The target is the subtilisin inhibitor domain-containing protein from Actinokineospora.

Target sequence: MAAEPGASFVLTTQWLNSGNTKAAILNCDPTDGSTHADPQAACDALKSVNADFDALPDTSRPCPYNYDPVVVTAKGDWYGDYVFFTREYSNQCVAIVSSNDVFGY

Starting nanobody (VHH), numbered sequentially along the chain: QVQLVESGGGLVQAGGSLRLSCAASGNIRNIHNMGWYRQTPGSQRELVATIYPDDNNYAGNTNYVDSVKGRFTISGDNAKNTVYLQMSSLKPEDTAVYYCNLLSVSATTGDIENYWGQGTQVTVSS

All structures, gains, losses and neutral effects described here are computed, not measured.

Trial 1 changes binder Asp54, which rests against target Tyr82 from CDR2, to Asn. The predicted effect on binding, judged against the parent (the best design so far), is neutral. Asn54 adds a hydrogen bond to Tyr82 without evident benefit and is not retained.

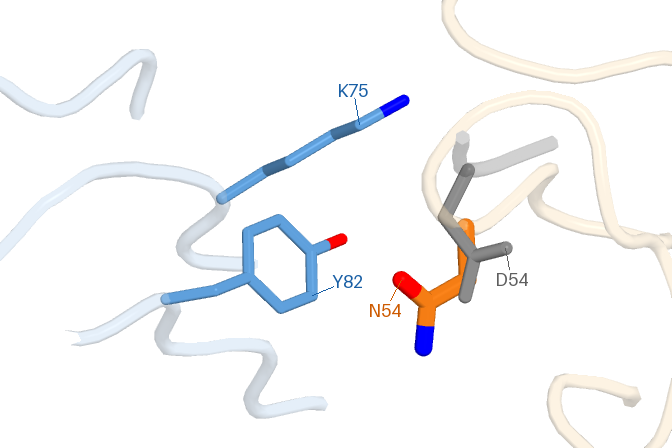
Asp54 to Asn, with the old side chain gray, the new one orange, and target Lys75 and Tyr82 blue. In every panel, a dashed line is a polar contact in that particular model; the text counts only contacts that most of the models share.

Trial 2 changes Ser106, a CDR3 residue grazing target Ile25, to Arg. The replacement is expected to make the binder inferior to the parent. Arg106 makes the same marginal contact, so the contacts do not explain the loss.

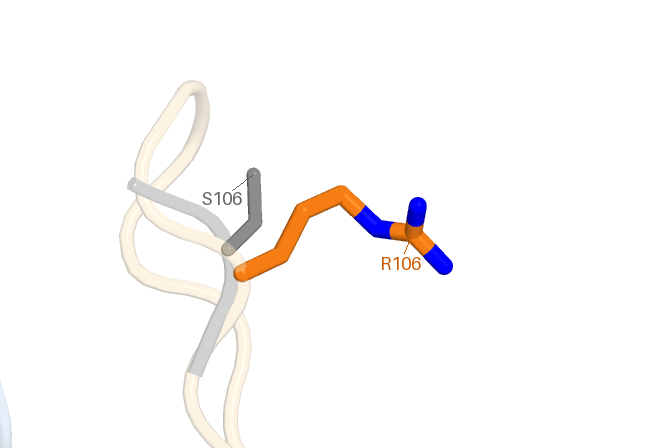
Ser106 to Arg, with no target residue near enough to be drawn.

Trial 3 combines Leu103 to Val, Ser106 to Thr, Thr109 to Ile and Gly110 to Val in CDR3. Leu103 lies against target Thr21, and the others skim the area around target Ile25. Relative to the parent, predicted binding deteriorates sharply. Val110 meets target Ile25 and Thr35, but Val103 only brushes Thr21, and residues 106 and 109 disengage. Shortening residue 103 may contribute.

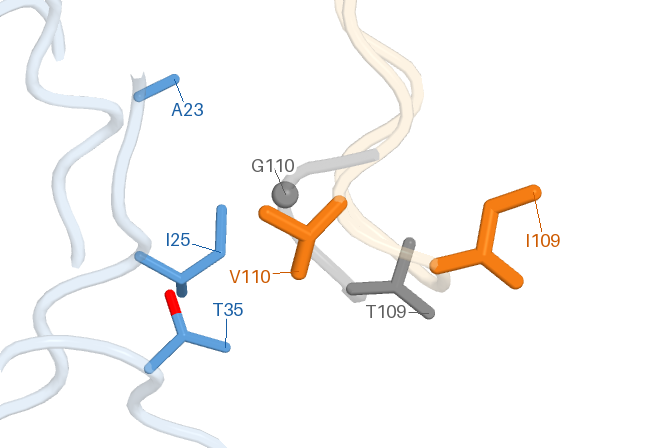
Gly110 to Val and Thr109 to Ile, with target Ala23, Ile25 and Thr35.

Trial 4 introduces Tyr52 to Phe, Pro53 to Glu, Ala107 to Trp and Gly110 to Thr. In CDR2, Tyr52 covers target Thr73 and Phe84, and the Pro53 backbone hydrogen-bonds to target Lys75; the other two graze the target near Ile25. Set against the parent, the variant is far inferior in modelled binding. It cannot be placed reliably on the target, and no single replacement can be blamed.

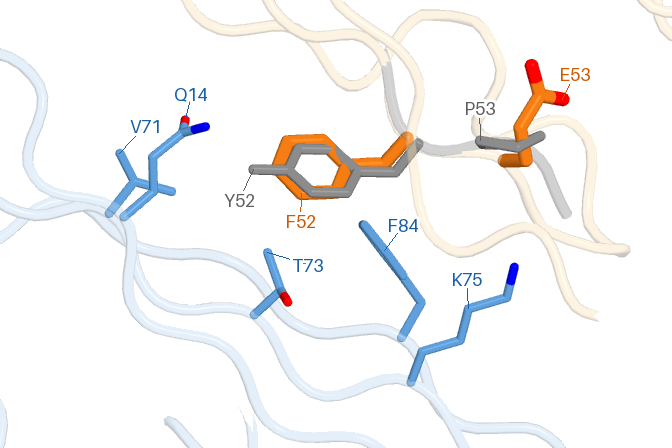
Tyr52 to Phe and Pro53 to Glu, with target Thr73, Lys75 and Phe84.

Trial 5 changes His32 to Arg, Asp54 to Ser, Thr109 to Pro and Ile112 to Arg. The old residues touch, respectively, target Thr12, Tyr82, Ile25 and Thr35 (both lightly), and the strand from Thr21 to Ala23. The computed effect on binding is a large reduction. No dependable binding geometry emerges, perhaps because long, charged arginines suit these closely fitting sites poorly.

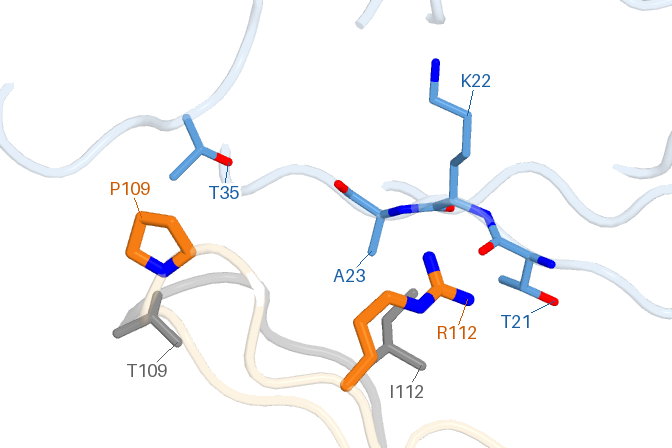
Ile112 to Arg and Thr109 to Pro, overlaid on the parent's pose, with target Thr21, Lys22, Ala23 and Thr35.

Trial 6 combines Thr50 to Leu, Asp54 to Val, Ala107 to Trp and Ile112 to Gln. Thr50 hydrogen-bonds to target Gln14, Asp54 meets target Tyr82, Ala107 skims target Val10 and Ile25, and Ile112 lies along the target's Thr21 strand. The replacements are predicted to leave the binder weaker than the parent. Gln112 hydrogen-bonds to the target backbone at Thr21 and Ala23, but Leu50 cannot bond to Gln14 and Val54 scarcely reaches Tyr82. These losses may outweigh the new bonds.

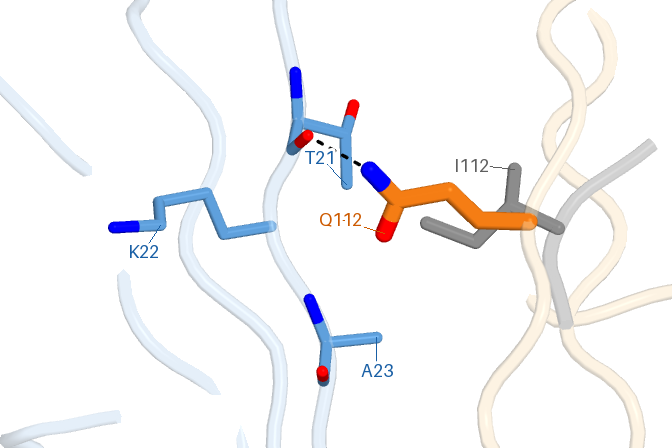
Ile112 to Gln, with target Thr21, Lys22 and Ala23.

Trial 7 changes Pro53 to Ser, Asp54 to Tyr, Leu103 to Phe and Gly110 to Ala. The first three contact target Lys75, Tyr82 and Thr21, respectively, while Gly110 brushes target Ala23 and Ile25. Relative to the parent, computed binding deteriorates greatly. Phe103 adds target Thr12, and Ala110 settles on target Ala24 and Ile25, but the Lys75 bond and Tyr82 contact disappear. The loosening of CDR2 plausibly costs more than CDR3 gains.

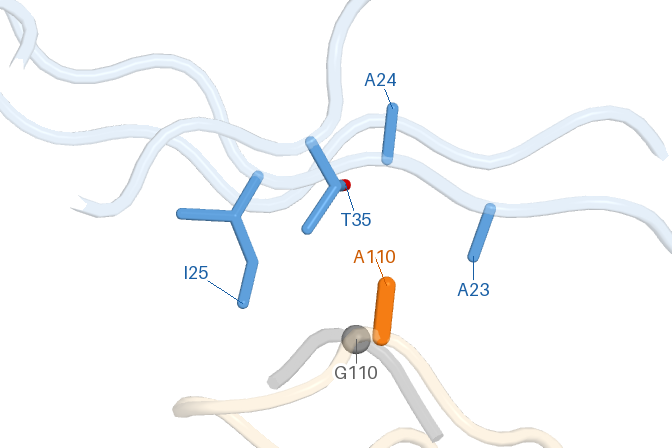
Gly110 to Ala, with target Ala23, Ala24, Ile25 and Thr35.

Trial 8 introduces His32 to Tyr, Tyr52 to Val, Asp54 to Phe and Gly110 to Trp. His32 sits on target Thr12, Tyr52 on target Thr73 and Phe84, and Asp54 on target Tyr82, while Gly110 grazes target Ala23 and Ile25. Compared with the parent, the variant's predicted binding is far inferior. The binder shifts, with Tyr32 and Trp110 reaching target Val10, and Val52 and Phe54 lying on Phe84. Hydrogen bonds form elsewhere, but those from binder Tyr37 and Pro53 to target Gln14 and Lys75 break. The added bulk may force a poorer fit.

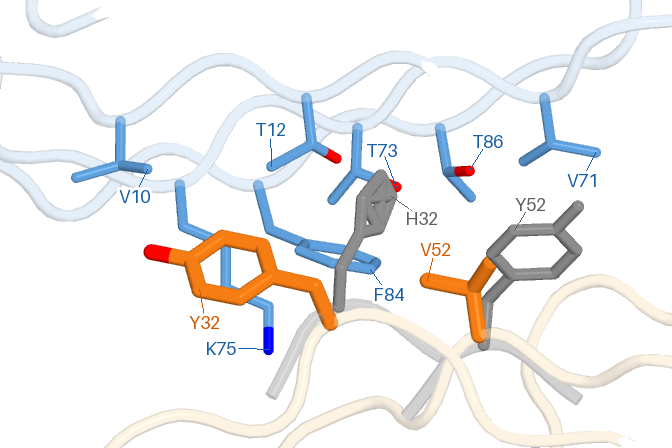
His32 to Tyr and Tyr52 to Val, with the parent overlaid on the new pose beside target Val10, Thr12, Lys75, Phe84 and Thr86.

Trial 9 changes Val105, which nestles against target Val10 and Ala23, to Leu. The modelled effect on binding is a reduction. Leu105 keeps both partners, yet binder Tyr37 and Asp54 lose their packing against target Gly19 and Tyr82. The longer side chain may prop the surfaces apart.

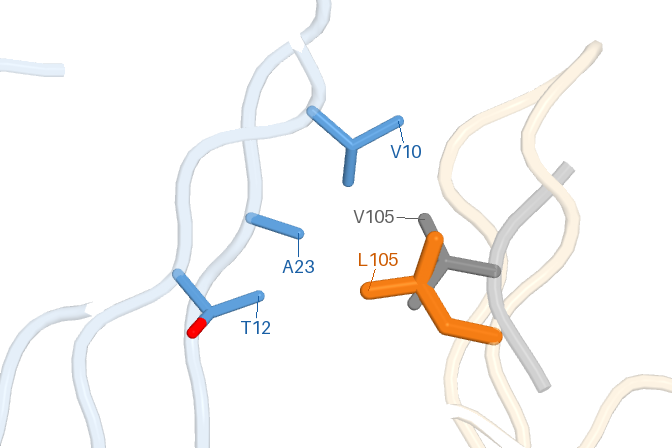
Val105 to Leu, with target Val10, Thr12 and Ala23.

Trial 10, still on the starting sequence, changes Tyr52 to Trp where it covers target Thr73 and Phe84. The replacement is expected to make the binder superior to the parent, and it is carried forward. Trp52 extends to target Val71 and Thr86 and hydrogen-bonds to Thr73, while binder His32 gains a bond to target Thr12. The indole probably suits this mixed surface by offering both packing and a hydrogen-bond donor.

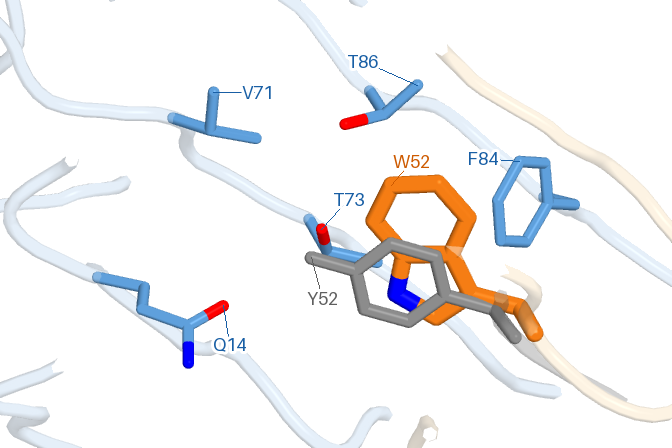
Tyr52 to Trp, with target Val71, Thr73, Phe84 and Thr86.

Trial 11 combines His32 to Glu, Trp52 to Phe, Leu103 to Ile and Thr108 to Leu. His32 and Trp52 hold the contacts just described, Leu103 meets target Thr21, and Thr108 skims target Ile25 and Gly33. Relative to the new parent, predicted binding deteriorates severely. Glu32 bonds to target Thr12 and Thr73, but Phe52 gives up target Phe84 and Thr86, and Ile103 makes only glancing contacts. Hydrogen bonds to the target backbone at Leu16 and Gly19 also vanish, so the damage may be cumulative.

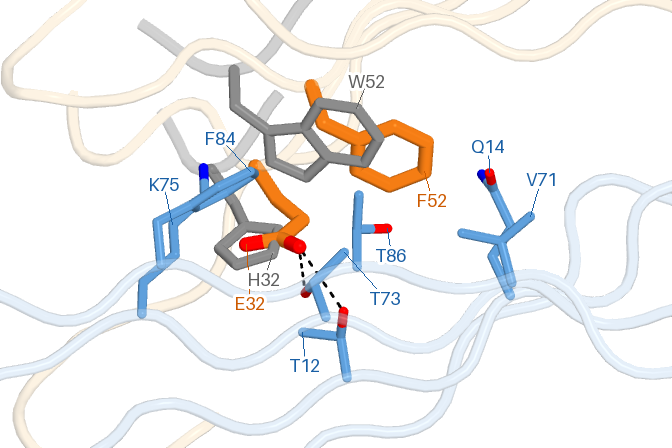
Trp52 to Phe and His32 to Glu, with target Thr12, Val71, Thr73, Phe84 and Thr86.

Trial 12 changes Ala107, in light contact with target Val10 and Ile25, to Val. Set against the parent, the variant is indistinguishable in computed binding and is not kept. Val107 sits more firmly on Val10, but this contact seems to matter little.

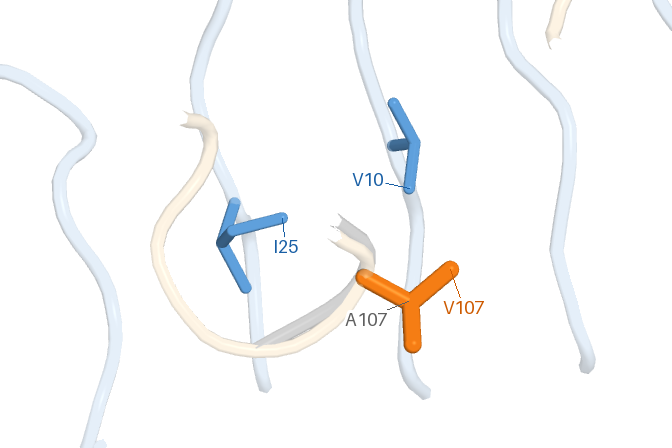
Ala107 to Val, with target Val10 and Ile25.

Trial 13 introduces His32 to Leu, Val105 to Asp, Ile112 to Arg and Asn114 to Val. His32 and Asn114 hydrogen-bond to target Thr12 and the Gly19 backbone, while Val105 and Ile112 cover target Val10 and the Thr21 strand. The predicted effect on binding is a steep reduction. The binder's placement is uncertain. Putting charges at hydrophobic contacts while removing hydrogen-bonding groups is a plausible cause.

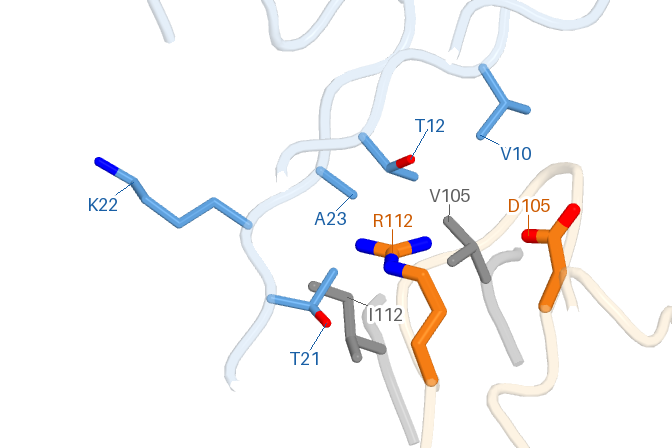
Ile112 to Arg and Val105 to Asp, overlaid on the parent's pose, with target Val10, Thr21, Lys22 and Ala23.

Trial 14 changes Asp55 to Asn, Leu103 to Met, Ser104 to Phe and Thr108 to Val. Asp55 and Ser104 have no lasting target contact, Leu103 rests on target Thr21, and Thr108 brushes target Ile25 and Gly33. Together the replacements are predicted to make the binder superior to the parent, and all are carried forward. Asn55 reaches target Tyr82, Met103 keeps Thr21, Phe104 stays unengaged and Val108 remains marginal. Binder Thr50 bonds to target Gln14, and His32 trades its bond to target Thr12 for a backbone bond to target Lys75. The added Tyr82 contact may help, although no replacement is tested alone.

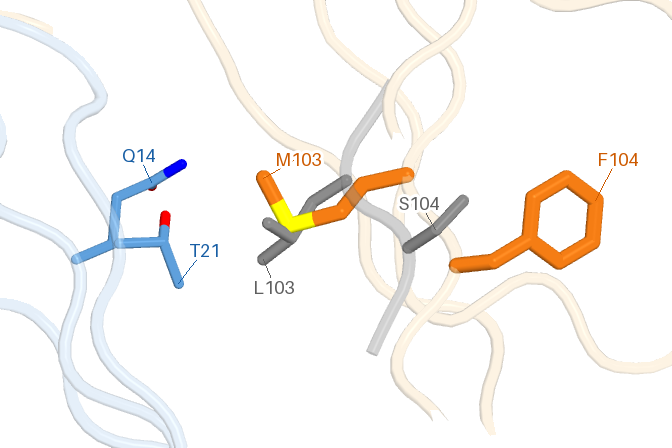
Leu103 to Met and Ser104 to Phe, with target Gln14 and Thr21.

Trial 15 changes Pro53, whose backbone hydrogen-bonds to target Lys75, to Ile. Relative to the parent, modelled binding persists essentially unchanged, and Pro53 stays. Ile53 preserves the bond, presumably because it involves the main chain.

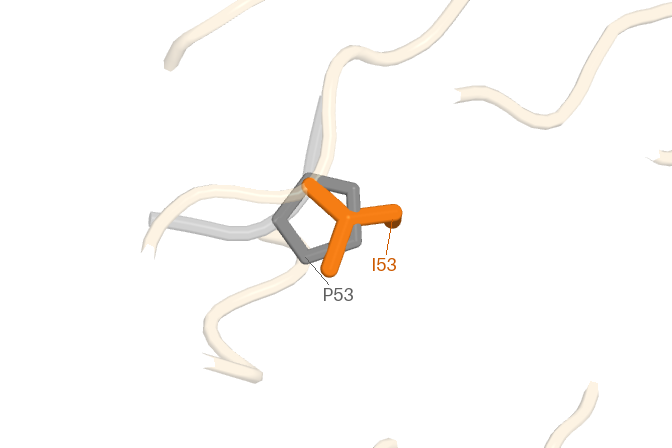
Pro53 to Ile, with no target residue within drawing range.

Trial 16 changes Trp52, now lying over target Val71, Thr73 and Phe84, to Gln. Set against the parent, the variant is superior in predicted binding and takes its place. Gln52 touches target Val71 and Thr86, and binder Ile31, His32 and Asn33 in CDR1 gain hydrogen bonds to target Lys75, Thr12 and Gln14, respectively. Binder Thr50 loses Gln14, and binder Lys69 loses a salt bridge to target Glu88. A flexible polar side chain may let CDR1 settle more favorably, so aromatic bulk appears dispensable here.

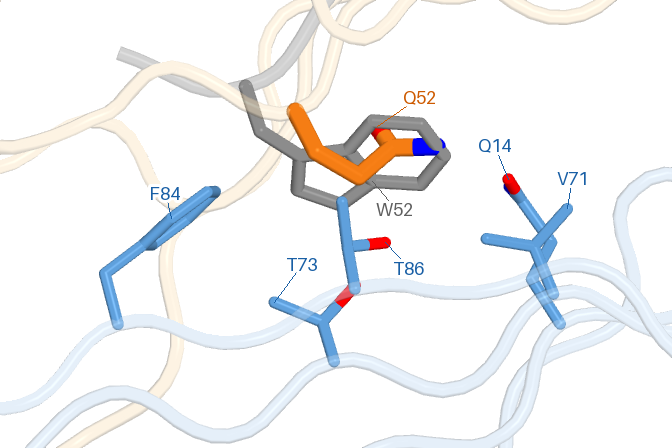
Trp52 to Gln, with target Gln14, Val71, Thr73, Phe84 and Thr86.

Trial 17 changes Val108, which grazes target Ile25 and Gly33, to Leu. The computed effect on binding is neutral, and the parent stands. Leu108 is equally peripheral, which probably explains the tolerance.

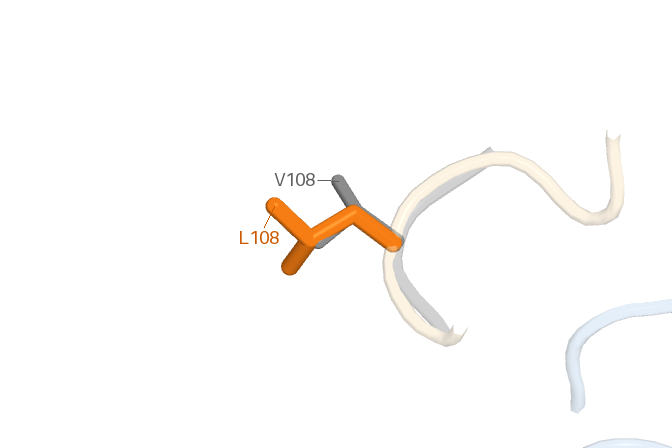
Val108 to Leu, with no target residue close enough to appear.

Trial 18 combines Asp54 to Gly, Met103 to Glu, Ser106 to Arg and Gly110 to Asp. Asp54 bonds to target Tyr82 and touches target Phe84, Met103 lies on target Thr21, and the others skim the target around Ile25. The replacements are expected to make the binder far inferior to the parent. No trustworthy arrangement of the complex results. The new CDR3 charges may contribute, as Arg106 is unfavorable alone in trial 2.

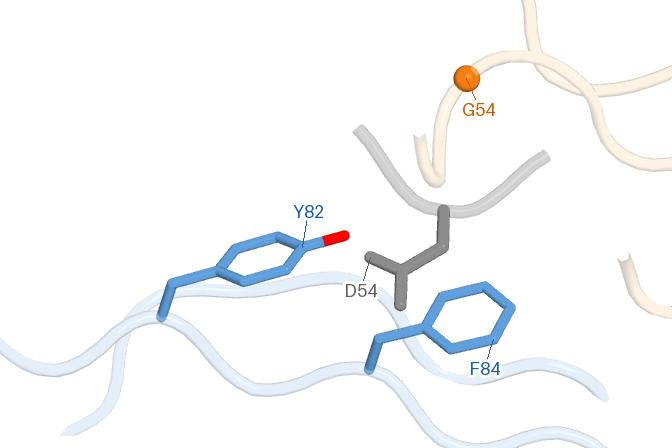
Asp54 to Gly, overlaid on the parent's pose, with target Tyr82 and Phe84.

The best design is that of trial 16, predicted to bind far better than the start through a confidently modelled interface. It carries Tyr52 to Gln, Asp55 to Asn, Leu103 to Met, Ser104 to Phe and Thr108 to Val.

Final sequence: QVQLVESGGGLVQAGGSLRLSCAASGNIRNIHNMGWYRQTPGSQRELVATIQPDNNNYAGNTNYVDSVKGRFTISGDNAKNTVYLQMSSLKPEDTAVYYCNLMFVSAVTGDIENYWGQGTQVTVSS

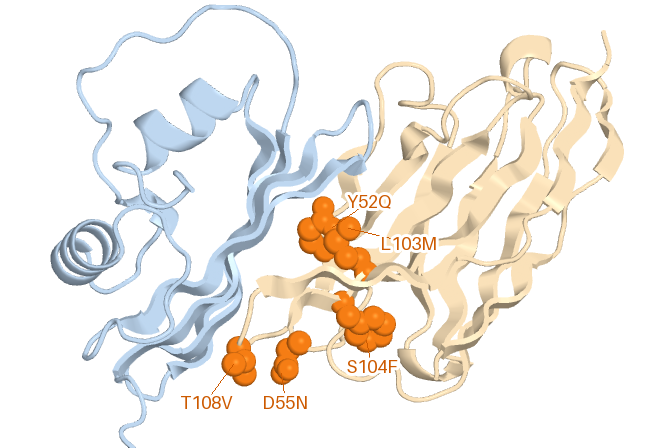
The final complex, with the target pale blue, the binder pale orange and side chains that differ from the start as orange spheres.

The predictions favor a binder that meets the target's exposed strands with polar groups from CDR1 and CDR2 and moderately sized hydrophobic groups from CDR3. On the polar side, His32 and Asn33 hydrogen-bond to target Thr12 and Gln14, and the backbone at 31, 32 and 53 holds target Lys75. Position 52 does best as Gln, against target Val71 and Thr86, with small polar residues at 54 and 55 beside target Tyr82. In CDR3, the favored arrangement has Met or Leu at 103 on target Thr21, compact Val105 on target Val10, and Ile112 along target Thr21 to Ala23. Framework Tyr37, Leu47, Asn61 and Asn63 extend the interface over target Gly19, Leu16, Phe84 and Val71.

Modest hydrophobic replacements at 53, 107 and 108 make little predicted difference. The predictions disfavor Leu at 105, Arg at 106, and combinations that put charge at 103, 105 or 112 or pull CDR2 away from target Lys75 and Tyr82, even when new contacts form elsewhere.